Side-chain edits in a nanobody against a DUF3052 protein

The target is a DUF3052 domain-containing protein from the Terrabacteria group.

Target sequence: MVDSPLIKKLCIKSGQRMIIINPPVGYMDLLGALPEGVELATELEGTFDFIHLFVQTISELENFAPKVISALKYDGMLWIAYPKRTSKVKTDIYRDVGWDVIENAGLRGVSQIAINDVWSALRFRPAERVGK

Starting nanobody: AVQLQASGGGFVQPGGSLRLSCAASGFTGSLILMGWFRQAPGKEREFVSYIFWRSDKTYYEDSVKGRFTISRDNSKNTVYLQMNSLRAEDTATYYCAAFIRGPSSSQPYLYWGQGTQVTVSS

The site is mostly helical, taking in target residues from Glu62 to Ser70 and from Asp100 to Ala105, plus the loop at Leu72 to Tyr74. Numbering runs sequentially along each chain, not by an antibody scheme. All structures and outcomes here are computed, and none comes from an experiment. Each candidate makes one edit to the parent, the best nanobody so far.

1. What follows from Ile32 to Thr in CDR1, where the isoleucine grazes target Asn104 and Ala105? Prediction: binding is reduced, and the parent stays. The complex cannot be modelled reliably, so contacts offer no explanation.

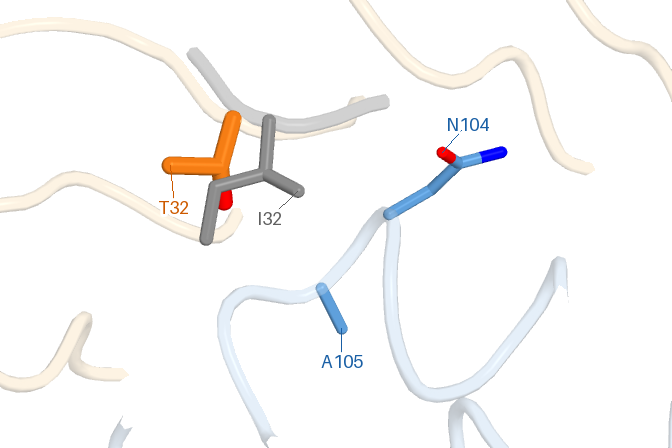
Ile32 to Thr near target Asn104 and Ala105, with the old side chain gray, the new one orange and target residues blue. These views use one predicted model apiece and draw its polar contacts as dashes; the text goes by what most predictions agree on, which may be fewer bonds.

2. Phe99 in CDR3 rests against target Ile69 and Ser70. How does Phe99 to Tyr fare? Prediction: the edit reduces binding and is dropped. No dependable pose emerges, though the added hydroxyl may crowd this spot.

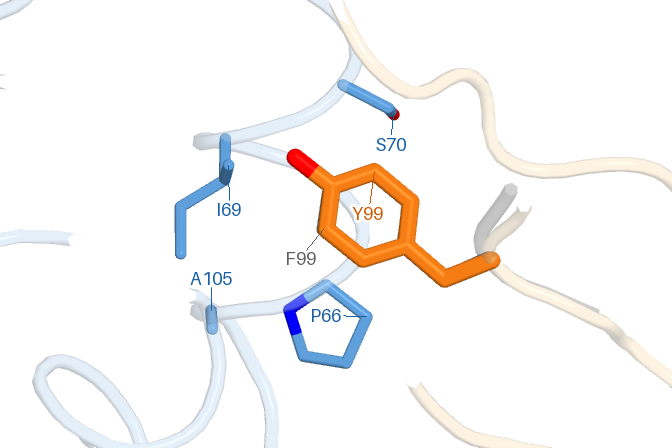
Phe99 to Tyr, with target Pro66, Ile69, Ser70 and Ala105.

3. What about Ser55 to Asn in CDR2, where the serine only just reaches target Asn104? Prediction: binding is greatly improved, and this becomes the parent. Asn55 hydrogen-bonds to Asn104, while binder Lys57 loses its salt bridge to target Asp100. The longer side chain probably helps by closing a gap.

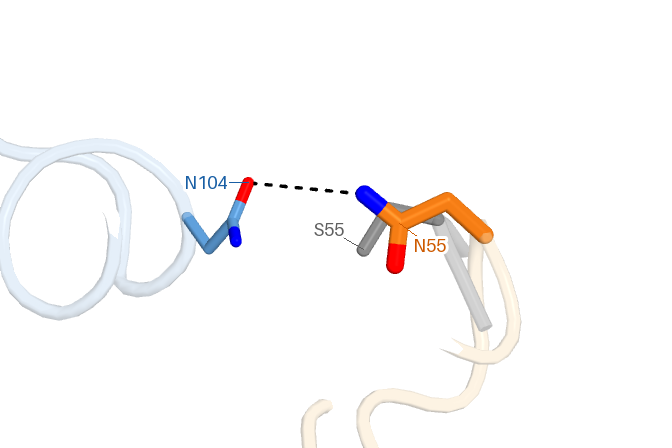
Ser55 to Asn beside target Asn104.

4. Gln107 in CDR3 hydrogen-bonds to the target backbone at Ile69 and Leu72. What does Gln107 to Val do? Prediction: binding is greatly reduced, so Gln107 stays. Valine leans on target Tyr74, but its side chain cannot form hydrogen bonds, a likely cause. Binder Asn55 and Tyr59 also lose their bonds to target Asn104, and new contacts elsewhere do not compensate.

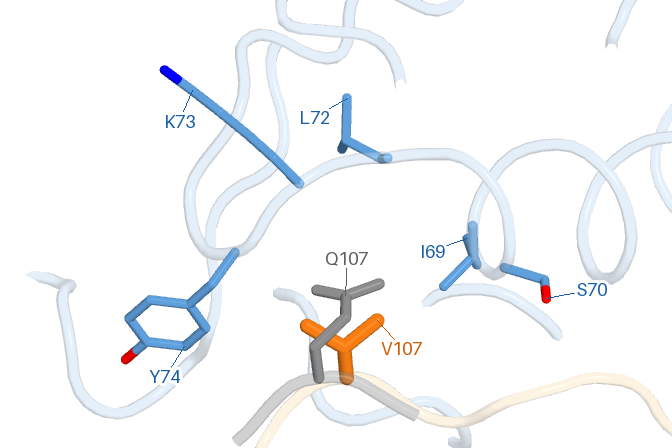
Gln107 to Val, with target Ile69, Leu72 and Tyr74.

5. How does Arg54 to Tyr fare in CDR2, where the arginine brushes target Asn104? Prediction: a large reduction in binding leaves the parent in place. Tyr54 packs against and hydrogen-bonds to Asn104, while binder Asn55 loses its bond there. The neighbours may compete for one partner.

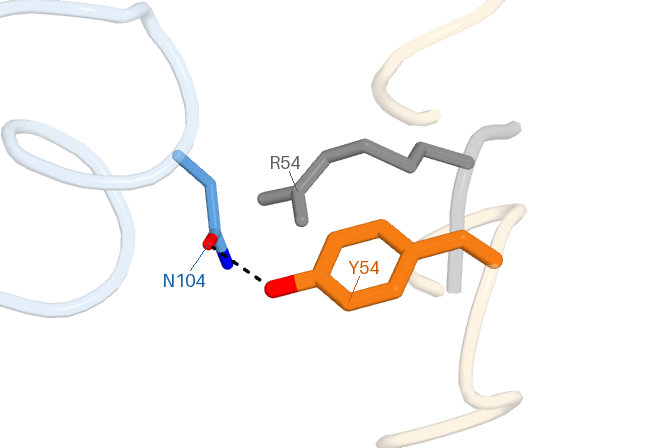
Arg54 to Tyr beside target Asn104.

6. Tyr59 in CDR2 lies against target Glu62, Asp100 and Val101 and hydrogen-bonds to Asp100 and Asn104. What comes of Tyr59 to Phe? Prediction: binding is greatly reduced, and tyrosine is kept. Phe59 contacts only Glu62, suggesting that the hydroxyl seats the ring in this parent. Binder Lys57 regains its salt bridge, as it also does in candidates 4 and 5.

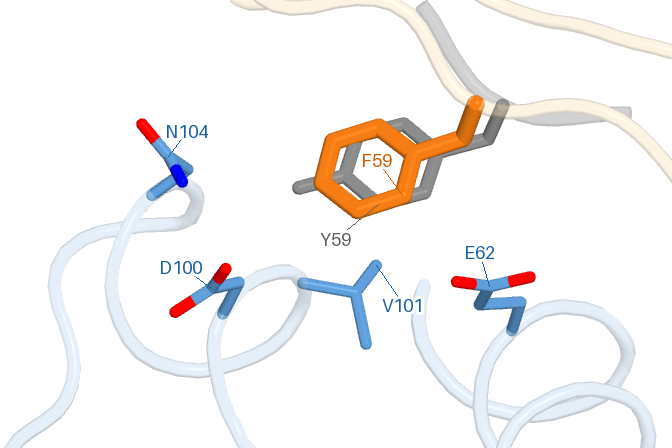
Tyr59 to Phe, with target Glu62, Asp100, Val101 and Asn104.

7. What happens with Pro108 to Arg in CDR3, where the proline skims target Ile69 and Ser70? Prediction: binding is improved, and the edit carries forward. Arg108 forms a salt bridge with target Glu128, although binder Gln107 and Leu110 lose backbone-mediated bonds to target Ile69 and Ser70, respectively. Arginine's reach and polar tip probably outweigh those losses.

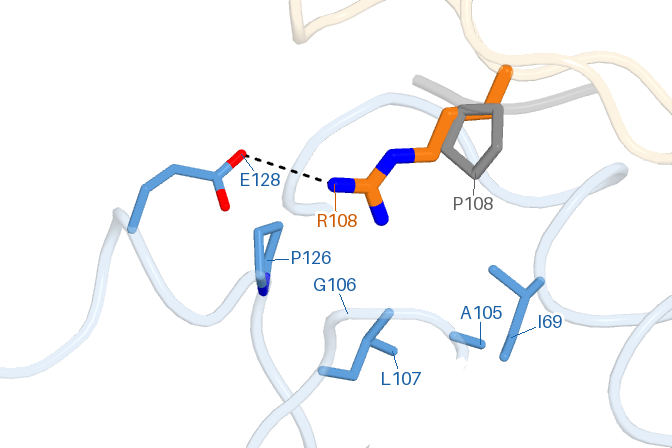
Pro108 to Arg, with target Ile69, Ala105 and Glu128.

8. Leu110 in CDR3 sits against target Pro66 and Lys67. Does Leu110 to Ile matter? Prediction: binding is essentially unchanged, so leucine stays. Ile110 meets target Pro66 and Ser70, and binder Arg108 trades its salt bridge for a bond to the backbone of target Ala105. Either aliphatic shape seems to fit.

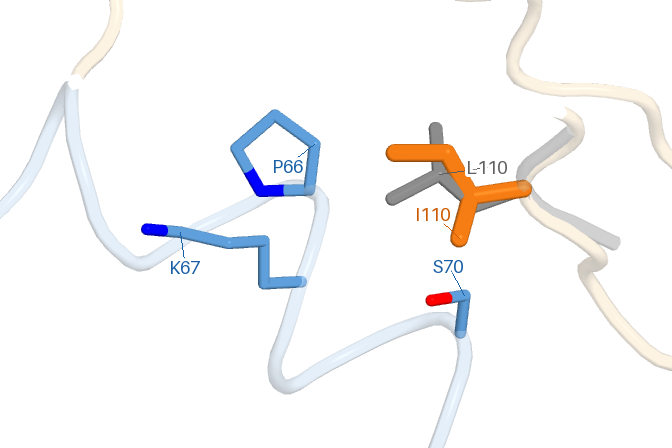
Leu110 to Ile, with target Pro66, Lys67 and Ser70.

9. Binder Tyr59 still touches target Glu62, Asp100 and Val101 and bonds to Asp100 and Asn104. What does Tyr59 to Phe do now that the parent carries Arg108? Prediction: binding is about the same, and the parent stays. Phe59 loses the hydrogen bonds but this time keeps the packing. The hydroxyl appears dispensable when the ring stays seated, so one edit can behave differently in different parents.

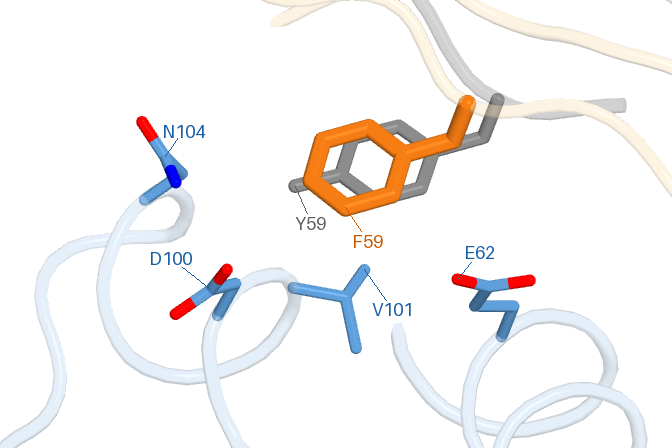
Tyr59 to Phe, with target Glu62, Asp100, Val101 and Asn104.

10. What about Phe99 to Leu, where the CDR3 ring meets target Ile69 and Ser70? Prediction: improved binding makes this the parent. Leu99 contacts Ser70, and binder Arg108 moves from target Glu128 to the backbone of target Ala105. Together with candidate 2, this suggests that a smaller nonpolar side chain lets the loop settle better.

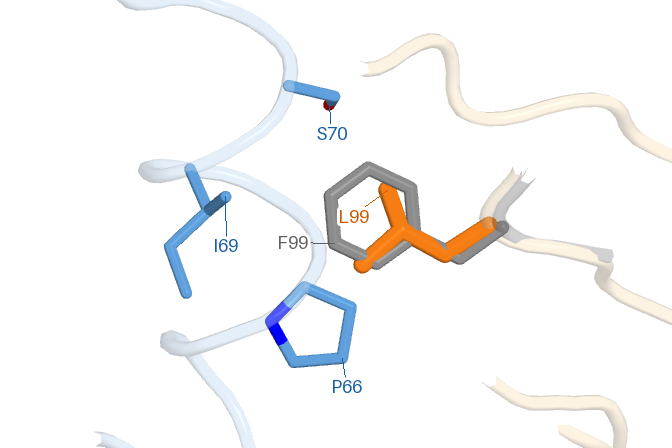
Phe99 to Leu, with target Pro66, Ile69 and Ser70.

11. Asn55 in CDR2 hydrogen-bonds to target Asn104. How does Asn55 to Tyr compare? Prediction: binding barely changes, and asparagine remains. Tyr55 packs against Asn104 instead. Reaching that residue, which serine hardly does, may matter more than the kind of contact.

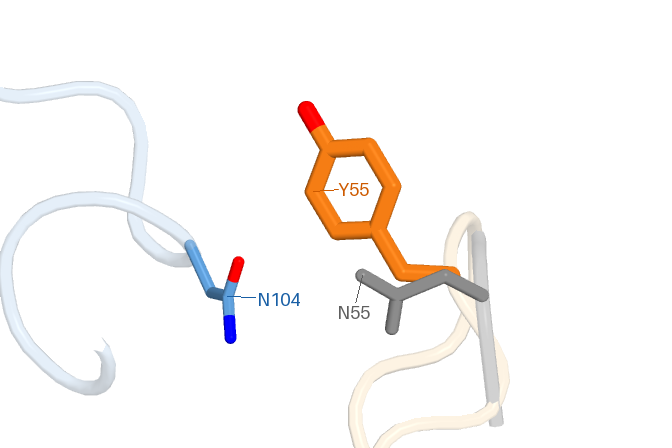
Asn55 to Tyr beside target Asn104.

12. What does Ser106 to Arg do in CDR3, where the serine rests on target Tyr74? Prediction: with binding about level, the edit is not kept. Arg106 also rests on Tyr74, and binder Tyr59 adds a bond to the backbone of target Val101. The new charge apparently finds no partner.

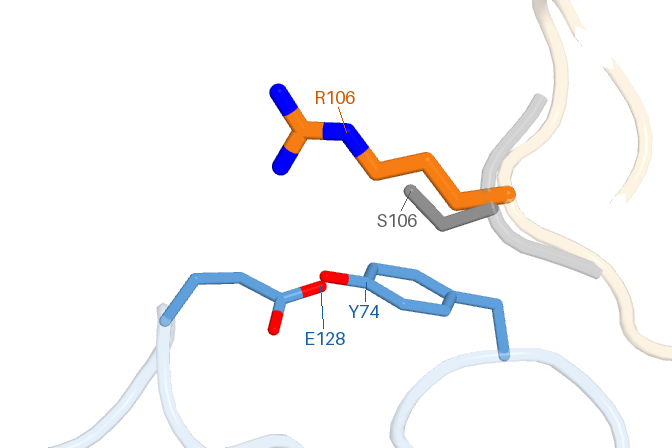
Ser106 to Arg, with target Tyr74 and Glu128.

13. Tyr50 in CDR2 packs against target Glu62, Pro66 and Val101 and hydrogen-bonds to the Glu62 backbone. What follows from Tyr50 to Lys? Prediction: binding is greatly reduced, so Tyr50 stays. There is no trustworthy pose to inspect. A flexible, charged chain is probably a poor substitute for a ring spanning nonpolar surfaces on both helical stretches.

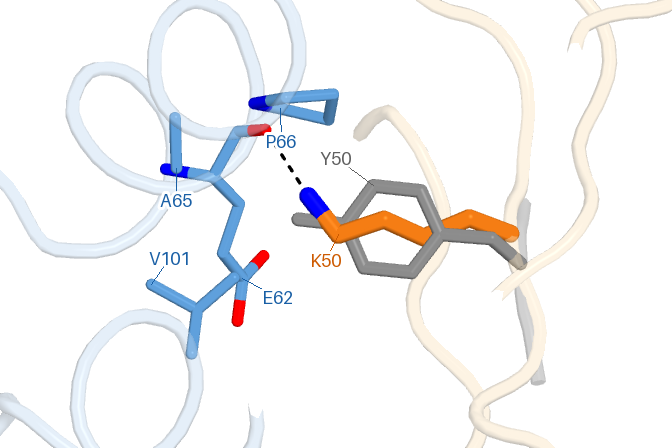
Tyr50 to Lys, with target Glu62, Ala65, Pro66 and Val101.

14. Does Tyr109 to Asn matter in CDR3, where the tyrosine grazes target Ser70? Prediction: binding is effectively unchanged, and the parent stays. Asn109 touches Ser70 just as lightly, so this side chain seems to contribute little.

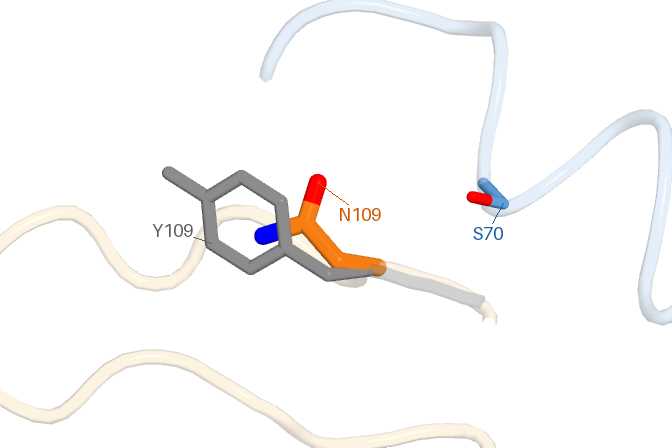
Tyr109 to Asn beside target Ser70.

15. Phe52 in CDR2 covers target Val101, Asn104 and Ala105. How does Phe52 to Ile fare? Prediction: binding holds roughly steady, and phenylalanine is retained. Ile52 reaches only Asn104, but binder Ile32 and Leu33 now meet target Ala105 and Pro66, respectively, which may compensate. Binder Arg108 switches back to target Glu128.

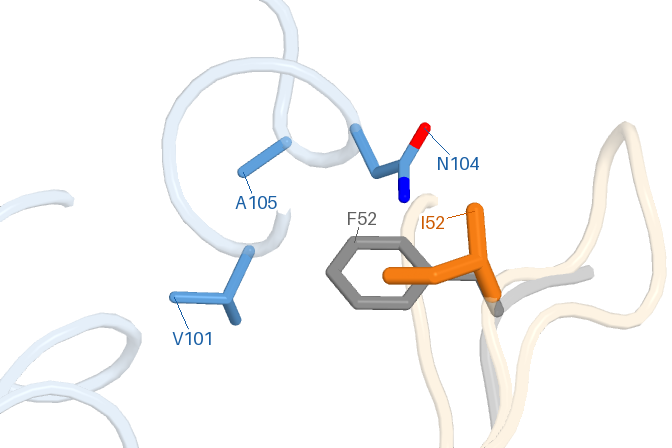
Phe52 to Ile, with target Val101, Asn104 and Ala105.

16. What about Ser106 to Gly, where the CDR3 serine lies against target Tyr74? Prediction: binding is much the same, so serine stays. Glycine scarcely reaches Tyr74. As arginine is also neutral here, this contact looks minor.

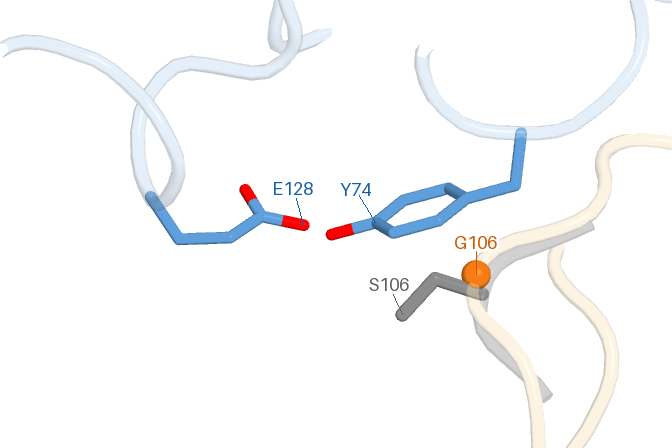
Ser106 to Gly, with target Tyr74 and Glu128.

17. What comes of Phe52 to Tyr, at the CDR2 ring over target Val101, Asn104 and Ala105? Prediction: the edit leaves binding about unchanged and is set aside. Tyr52 keeps that packing, and both it and binder Tyr59 gain bonds to the Val101 backbone. These may merely repay the cost of taking hydroxyls out of water.

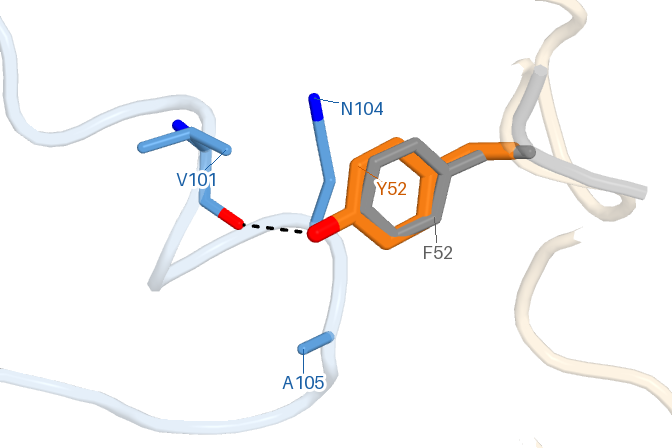
Phe52 to Tyr, with target Val101, Asn104 and Ala105.

18. Gln107 in CDR3 now hydrogen-bonds to the target backbone at Ser70, Leu72 and Tyr74. How does Gln107 to Arg compare? Prediction: binding is nearly unchanged, and glutamine stays. Arg107 keeps the Ser70 and Leu72 bonds, bonds to target Thr47, and lies against Thr47 and target Lys73. Unlike valine, it is a long hydrogen-bond donor, which probably explains the tolerance.

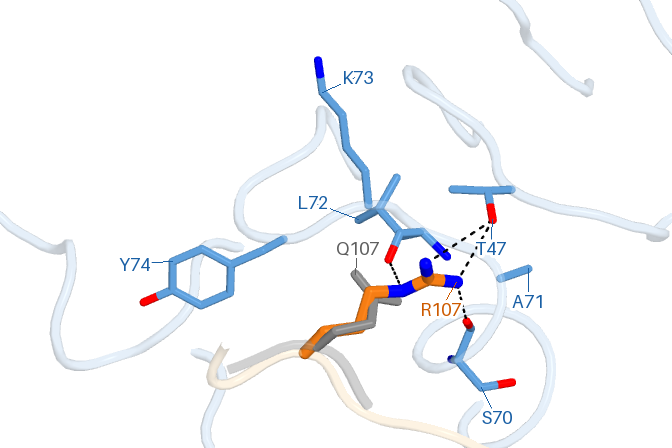
Gln107 to Arg, with target Thr47, Ser70, Leu72, Lys73 and Tyr74.

The best design is candidate 10, which carries Ser55 to Asn, Pro108 to Arg and Phe99 to Leu. Its predicted binding is greatly improved over the start, and its interface is modelled with confidence.

Final sequence: AVQLQASGGGFVQPGGSLRLSCAASGFTGSLILMGWFRQAPGKEREFVSYIFWRNDKTYYEDSVKGRFTISRDNSKNTVYLQMNSLRAEDTATYYCAALIRGPSSSQRYLYWGQGTQVTVSS

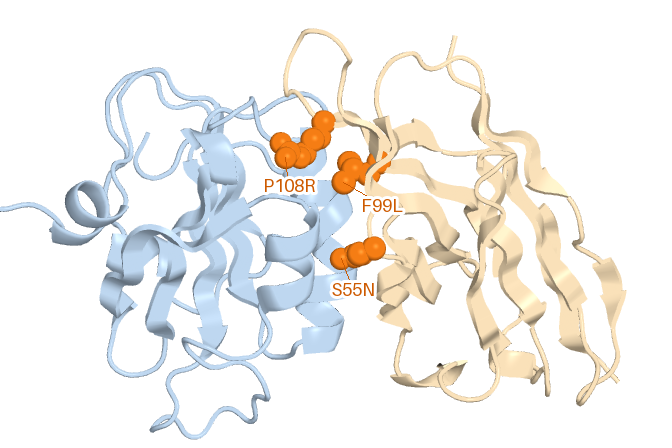
The final complex, with the target pale blue, the binder pale orange and side chains that differ from the start as orange spheres.

For this target, the predictions favor binder Tyr50 against target Glu62, Pro66 and Val101, supported by a well-seated ring at binder position 59, most dependably tyrosine. They favor a side chain at 55 long enough to reach target Asn104, leucine over an aromatic ring at 99, a long donor such as Gln or Arg at 107 for the backbone around target Leu72, and arginine at 108, within reach of target Ala105 or Glu128. The untested framework residues Phe37 and Phe47 of the binder add packing along target Glu62 to Lys67.

Binder positions 52, 106, 109 and 110 tolerate the edits tried. The predictions advise against Thr32, Lys50, Tyr54, Tyr99 and Val107 in the binder, and against judging an edit by a new hydrogen bond or salt bridge without checking what its neighbours lose.